# Editing a nanobody against an MbcA/ParS/Xre antitoxin

The target was an antitoxin of the MbcA/ParS/Xre family from Pseudomonadaceae, possibly a single domain of the protein.

Target sequence: MLLALLWDKAWPSQGKPKWISTRRVRALAKAVNQSAIEIFGNQKETERWLKAPNKALGGNSPASLCKTEDGAIQVRRVLHAVKW

Starting nanobody (VHH): QVQLQESGGGLVQAGGSLRLSCAASGNTSSIVIMGWYRQAPGKERELVASIGLRGSTKYADSVKGRFTISRDNAKNTVYLQMNSLKPEDTAVYYCAAFDLRYSTGSGRNEGAYNYWGQGTQVTVSS

Folding the sequences together gives this model.
Amino acid sequence: MLLALLWDKAWPSQGKPKWISTRRVRALAKAVNQSAIEIFGNQKETERWLKAPNKALGGNSPASLCKTEDGAIQVRRVLHAVKW
Amino acid sequence: QVQLQESGGGLVQAGGSLRLSCAASGNTSSIVIMGWYRQAPGKERELVASIGLRGSTKYADSVKGRFTISRDNAKNTVYLQMNSLKPEDTAVYYCAAFDLRYSTGSGRNEGAYNYWGQGTQVTVSS
């Protein structure tokens, strides 16, 4: 009985540390920005596209999607399809 | 939203040349690929050439070395210079534009192009 109570404190419910997720999301967002610059040719037009609502992305802006790992992967996939 | 206006088609003898133009107007800021498709009678529409904003190009194998696509970004216009024309090049030529706001497909995929011109006839006689 007492050992079971001690187990609850030893194992926090969260999985991997938040900084690992943030680092990966930041890396994916940087890759998205670089890919878009290769397509548009300048940072200004890239940022305009990233910030605008996008129908191919369900009405979300690419920038808003890049705040999560899954969203950034989705945006990267869209950009890679253009490059064929 | 975006309108495509083609010009430059016509009748030409084999071995001759034509230059097609396609001007885009409207909300063009996210158009990242423009290109030319063609459709001969009884055949499926096929990619002829495409060009990206930074000038990268792709061509159908059947036109490589004879056709050149180019663009003038200031005028939002693409050109198709067609040299050494053959009777097999006879078709309706369509300008197409790929809008990154609406398309999730490849620039090689006809279905991914959002805007189409009405077409211009090119006829190459023997």

The site combined helical residues of the target, including Glu38, Ile39, Phe40, Glu45, Arg48, Trp49, Val78 and Val82, with its loop residues Gly41, Ala52 to Ala56, and Trp84. Numbering is sequential along each chain and follows no antibody scheme.

All structures were computed, and every verdict on binding came from a prediction of the interface, not a measurement. Each design was made by editing the running best and was compared with it.

## p.Gly52Leu

With p.Gly52Leu in CDR2, the design ranked higher and became the running best. Neither glycine nor leucine held a steady target contact, so any explanation was indirect. Binder Leu100 gained a backbone hydrogen bond to target Trp49 but left target Val82. Binder Thr104 reached target Val78, while binder Arg54 stopped lying against target Glu38.

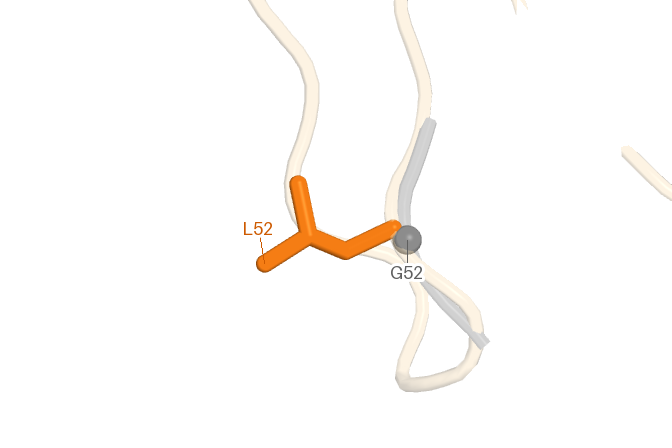
The p.Gly52Leu edit, with the old side chain gray and the new orange; target residues, blue in close-ups, are too distant to appear. The close-ups each come from a single predicted structure, whose polar contacts are dashed; the description keeps to bonds found in a majority of the models.

## p.Thr104Glu

The CDR3 edit p.Thr104Glu was predicted to be deleterious. Threonine had rested against target Ala56 and Val78; glutamate kept only Ala56, and a charge probably suited this nonpolar patch poorly. Despite new packing elsewhere, hydrogen bonds from binder Lys58 to target Trp84 and binder Leu100 to target Trp49 disappeared.

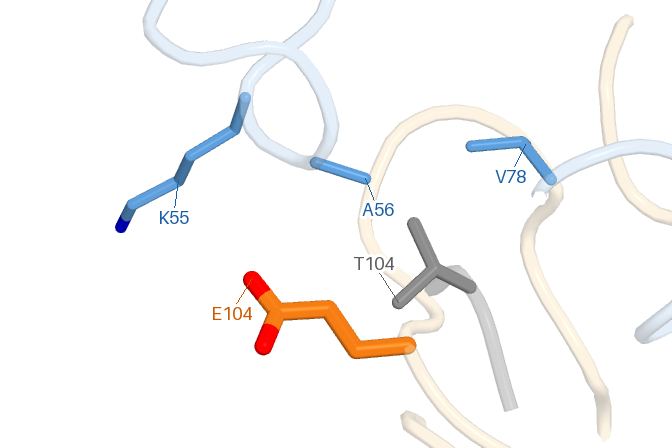
The p.Thr104Glu edit with target Lys55, Ala56 and Val78.

## p.Ser103His

The design carrying p.Ser103His in CDR3 ranked far lower. Serine had only grazed target Ala56 and Val78, and with histidine the nanobody could not be placed reliably. The ring may have needed more room than was available.

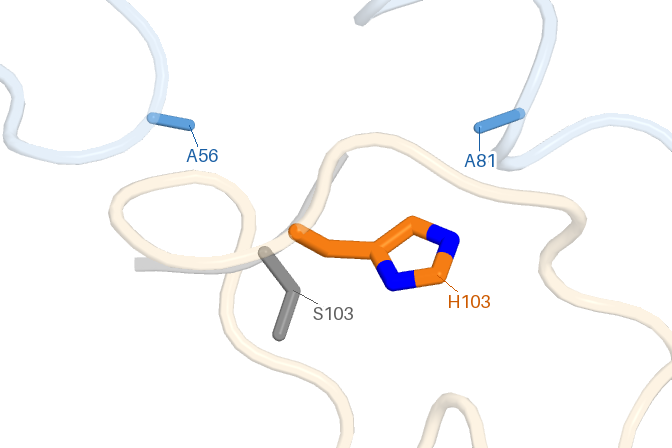
The p.Ser103His edit with target Ala56 and Ala81.

## p.Val32Leu

In CDR1, p.Val32Leu was predicted to be strongly deleterious. Valine had nestled against target Ile39 and Phe40, whereas leucine left the complex uncertain. Both are hydrophobic, so length or branching was the likely problem.

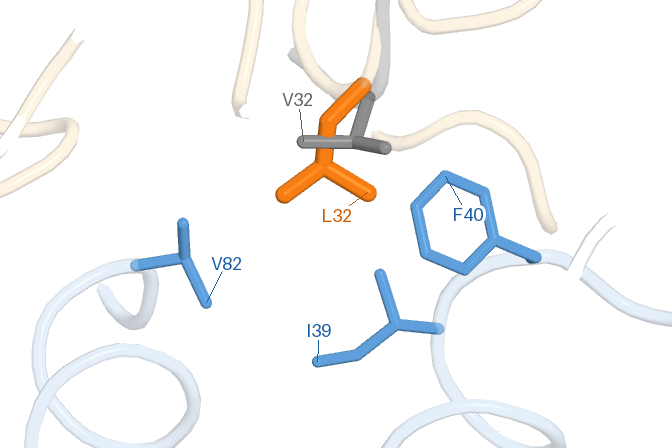
The p.Val32Leu edit with target Ile39, Phe40 and Val82.

## p.Leu53Phe

The CDR2 edit p.Leu53Phe ranked lower. Phenylalanine met target Phe40 as leucine had, and binder Arg54 regained packing against target Glu38. These contacts did not explain the decline.

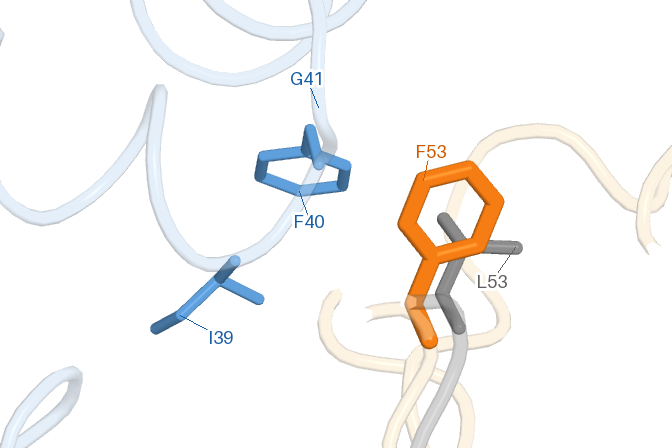
The p.Leu53Phe edit with target Ile39, Phe40 and Gly41.

## p.Ser30Leu

Introducing p.Ser30Leu into CDR1 sent the design far down the ranking. Serine had brushed target Phe40 and Trp49. Leucine might have suited those aromatic rings chemically, but no dependable arrangement emerged, perhaps for lack of space.

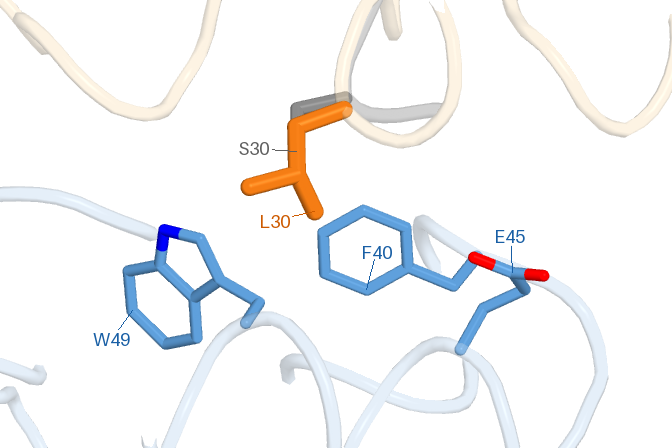
The p.Ser30Leu edit with target Phe40, Glu45 and Trp49.

## p.Leu100Phe

The prediction for p.Leu100Phe in CDR3 was strongly deleterious. Leucine had lain against target Phe40 and Trp49, with backbone hydrogen bonds to target Trp49 and Asn54. With the larger, rigid phenylalanine, the binding geometry became unclear.

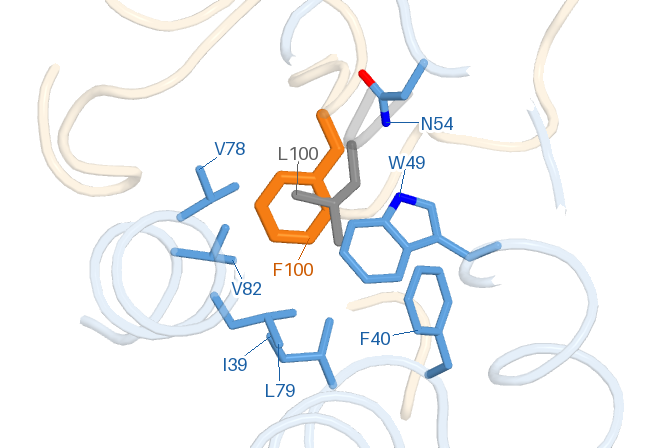
The p.Leu100Phe edit with target Ile39, Phe40, Trp49, Asn54, Val78, Leu79 and Val82.

## p.Leu53Glu

With p.Leu53Glu, the design ranked far below the running best. Leucine's contact with target Phe40 gave way to an unreliable model. A carboxylate is costly to remove from water, and an aromatic face probably offered little compensation.

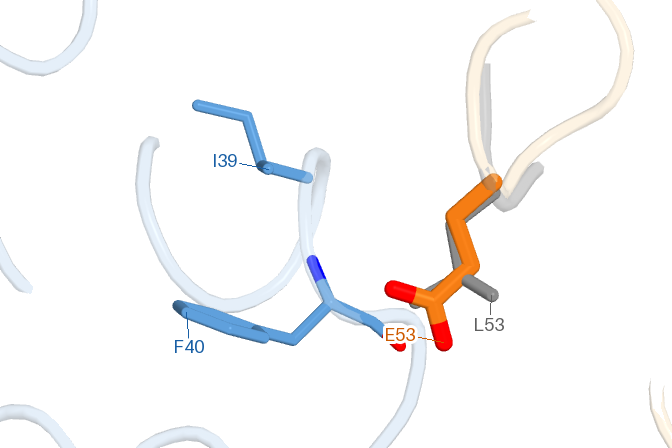
The p.Leu53Glu edit with target Ile39 and Phe40.

## p.Ser29His and p.Lys58Ile

Together, p.Ser29His in CDR1 and p.Lys58Ile in CDR2 were predicted to be beneficial, and both were carried forward. Serine had merely skimmed target Phe40, Glu45 and Arg48, whereas histidine settled against Arg48. Isoleucine preserved lysine's packing against target Trp84 but gave up the hydrogen bond to its backbone. Stacking on arginine and nonpolar contact with tryptophan were both plausible benefits, but neither edit was tested alone.

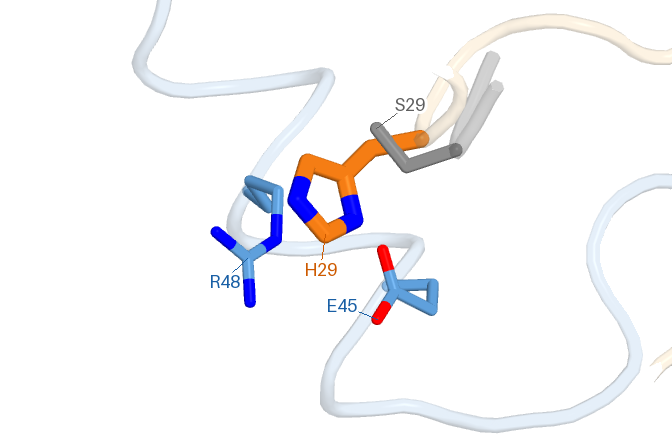
The p.Ser29His edit with target Glu45 and Arg48.

## p.Leu53Phe on the updated background

Applied to the new running best, p.Leu53Phe ranked far lower. Leucine had still leaned on target Phe40, but this time phenylalanine yielded no trustworthy placement. Both results suggested that the ring fitted less well than a branched aliphatic chain.

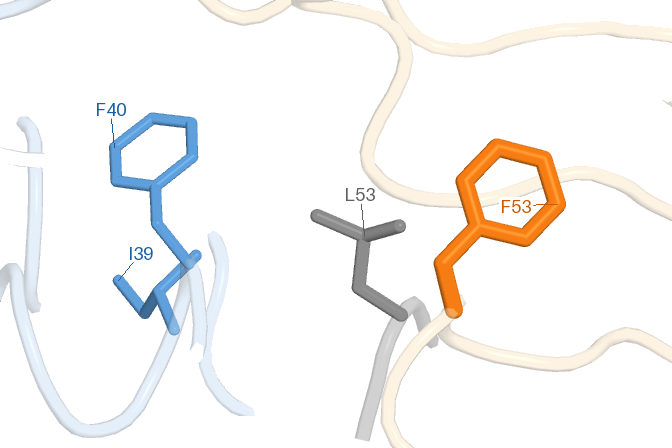
The p.Leu53Phe edit with target Ile39 and Phe40.

## p.Ser30Thr and p.Ser56Ile

Combining p.Ser30Thr in CDR1 with p.Ser56Ile in CDR2 was predicted to be strongly deleterious. Binder Ser30 had lightly touched target Phe40 and Trp49, and binder Ser56 target Trp84. The edited complex was too uncertain to interpret. Added bulk at either position could have been responsible.

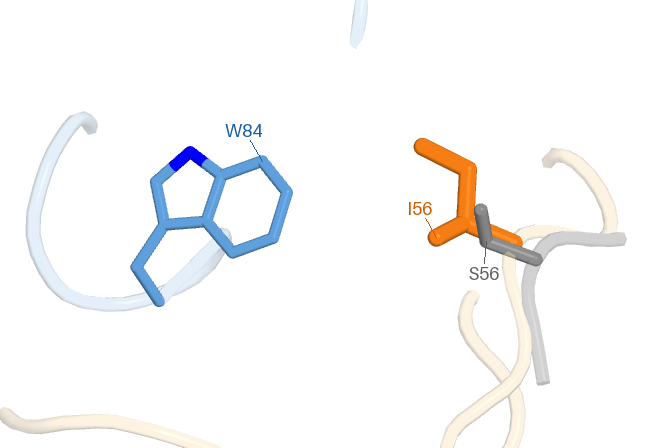
The p.Ser56Ile edit with target Trp84.

## p.Arg54Gly

The CDR2 edit p.Arg54Gly ranked far lower. Arginine had hydrogen-bonded to the backbone of target Glu38 and lain against target Gly41. Glycine instead formed a main-chain hydrogen bond with target Ile39, which apparently could not replace the long side chain's contribution.

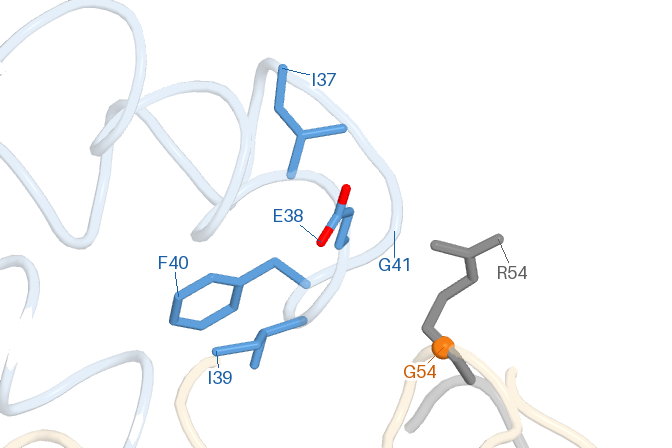
The p.Arg54Gly edit with target Ile37 through Gly41.

## p.Leu52Ser

A strongly deleterious effect was predicted for p.Leu52Ser. By this stage binder Leu52 rested against target Trp84, and serine left the nanobody without a well-defined position. Leucine had now outranked both glycine and serine, suggesting that hydrophobic bulk helped here.

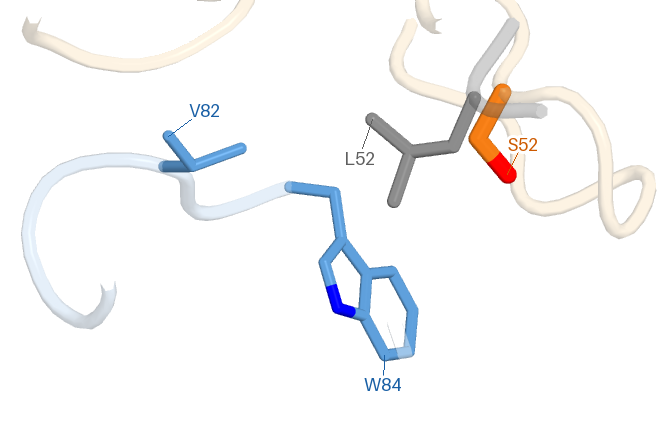
The p.Leu52Ser edit with target Val82 and Trp84.

## p.Leu100Phe on the updated background

On this background, p.Leu100Phe also ranked far lower. Phenylalanine kept leucine's contacts and added target Ile39, Val78, Leu79 and Val82. However, binder Ile33 lost target Val82, and binder Arg101 lost its main-chain hydrogen bond with target Ala56. The ring may have filled the pocket by displacing its neighbours; more contact did not mean a better design.

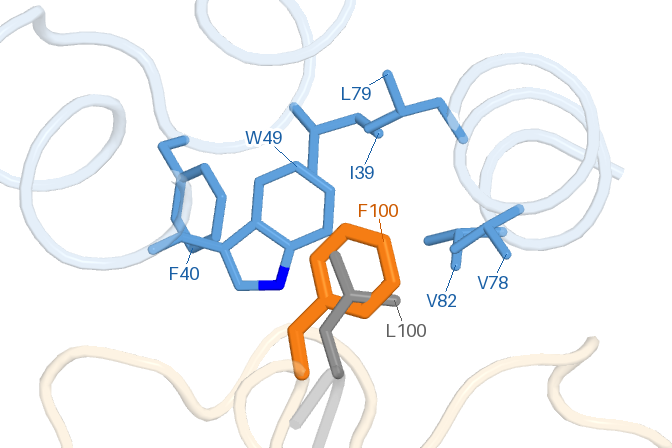
The p.Leu100Phe edit with target Ile39, Phe40, Trp49, Val78, Leu79 and Val82.

## p.Tyr102Arg

The design with p.Tyr102Arg in CDR3 ranked higher and became the running best. Tyrosine had lain along target Lys55; arginine put a positive charge near that lysine, normally an unfavorable pairing. Binder His29 gained a hydrogen bond to target Arg48, while binder Arg101 lost its main-chain bond with target Ala56. The local contacts did not account for the improvement.

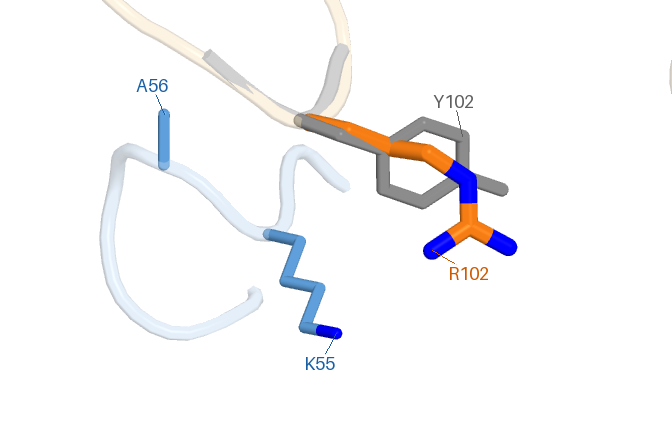
The p.Tyr102Arg edit with target Lys55 and Ala56.

## p.Arg54Gly and p.Arg101Asn

Pairing p.Arg54Gly with p.Arg101Asn in CDR3 was predicted to be strongly deleterious. Glycine again traded target Glu38 and Gly41 for a main-chain bond with target Ile39. Asparagine gave up arginine's contact with target Ala52, kept the main-chain bond with target Lys55, and added hydrogen bonds to target Trp49, Asn54 and Ala56.

Binder Arg108 gained a bond to the backbone of target Trp84, but binder Leu52 and Ile58 left that residue, and binder His29 lost its bond to target Glu45. Since p.Arg54Gly had already fared badly alone, asparagine's own effect remained unknown.

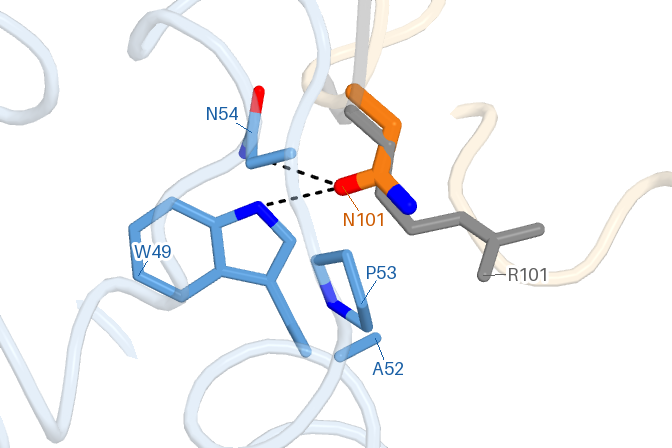
The p.Arg101Asn edit with target Trp49, Ala52, Pro53 and Asn54.

## p.Ser30Glu and p.Arg54Gln

The design combining p.Ser30Glu and p.Arg54Gln ranked far lower. Glutamate pressed against target Phe40 and Trp49, which serine had only brushed. Glutamine touched target Glu38 and Ile39 but lacked arginine's hydrogen bond and its contact with target Gly41. Binder His29 also lost its bond to target Glu45. A charge beside aromatic rings, the missing arginine, or both could have been at fault.

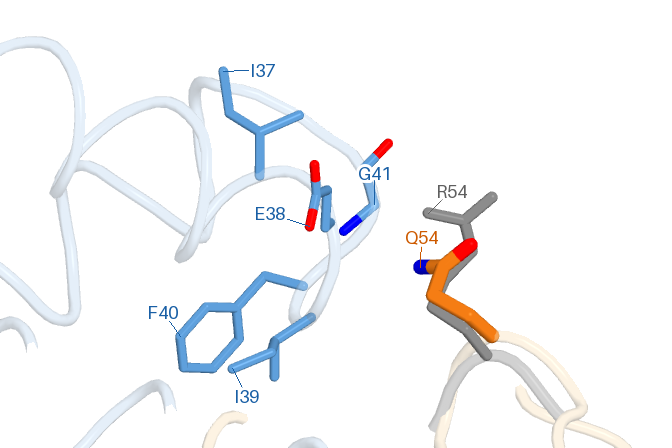
The p.Arg54Gln edit with target Ile37 through Gly41.

## p.Leu53Ala

Shortening the side chain with p.Leu53Ala was predicted to be strongly deleterious. No credible complex was obtained, and a methyl group was probably too small to cover target Phe40 as leucine had.

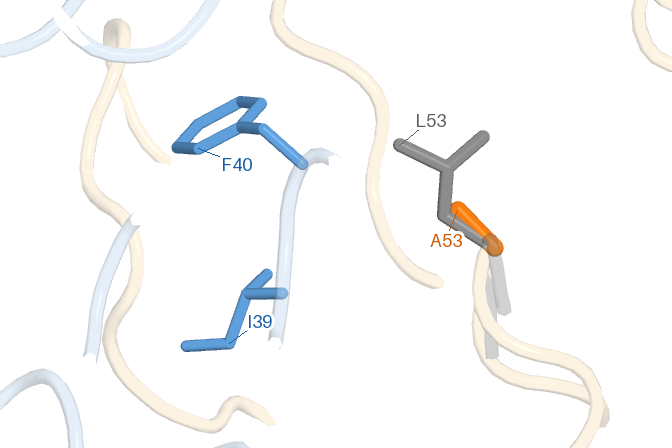
The p.Leu53Ala variant laid onto the earlier design's pose, with target Ile39 and Phe40.

## p.Leu53Ala and p.Arg54Gly

With both p.Leu53Ala and p.Arg54Gly, the design ranked far lower. The edits removed the side chains that had engaged target Phe40, Glu38 and Gly41, and the nanobody's placement was uncertain. This agreed with each edit's separate result.

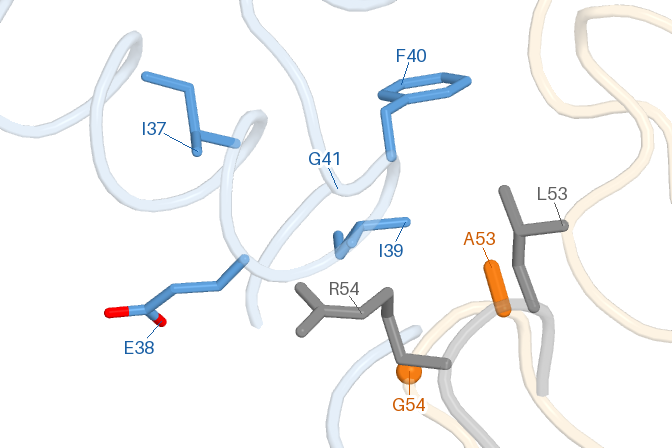
The p.Leu53Ala and p.Arg54Gly variant laid onto the earlier design's pose, with target Ile37 through Gly41.

## The best design overall

The best design carried p.Ser29His, p.Gly52Leu, p.Lys58Ile and p.Tyr102Arg. It ranked far higher than the start, and its interface was predicted with confidence.

Final sequence: QVQLQESGGGLVQAGGSLRLSCAASGNTHSIVIMGWYRQAPGKERELVASILLRGSTIYADSVKGRFTISRDNAKNTVYLQMNSLKPEDTAVYYCAAFDLRRSTGSGRNEGAYNYWGQGTQVTVSS

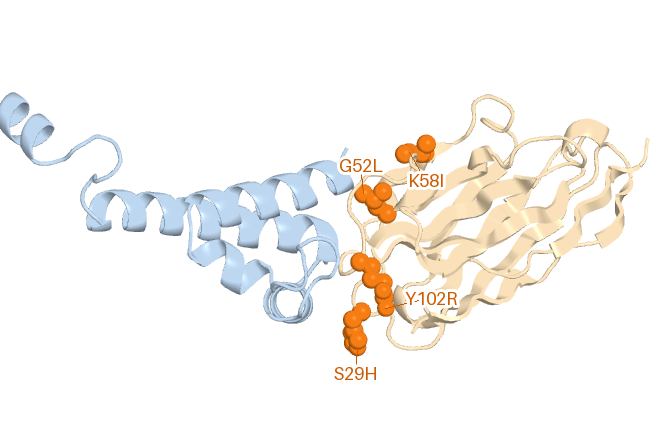
The final complex, with the target pale blue, the binder pale orange and side chains differing from the start as orange spheres.

## What this target wants from a binder

The predictions favored closely fitted aliphatic side chains at the hydrophobic center: binder Val32 against target Ile39 and Phe40, binder Leu53 against target Phe40, and binder Leu100 against target Phe40 and Trp49. Binder Leu52 and Ile58 supplied nonpolar contact with target Trp84, and binder Thr104 with target Val78. Binder Phe98 met target Val82 but was never varied.

Around this center, the favored design used binder Arg54 to reach the backbone of target Glu38, and binder His29 to hydrogen-bond with target Glu45 and Arg48. The backbone of binder residues 100 and 101 bonded to target Trp49, Asn54 and Lys55. Arginine was preferred to tyrosine at binder position 102, for unclear reasons.

On the binder, the predictions argued against enlarging Val32, Leu53, Leu100, Ser30 or Ser103, against trimming Leu52, Leu53 or Arg54, and against glutamate at positions 53 or 104. They favored matching the shape of this site over simply adding contacts.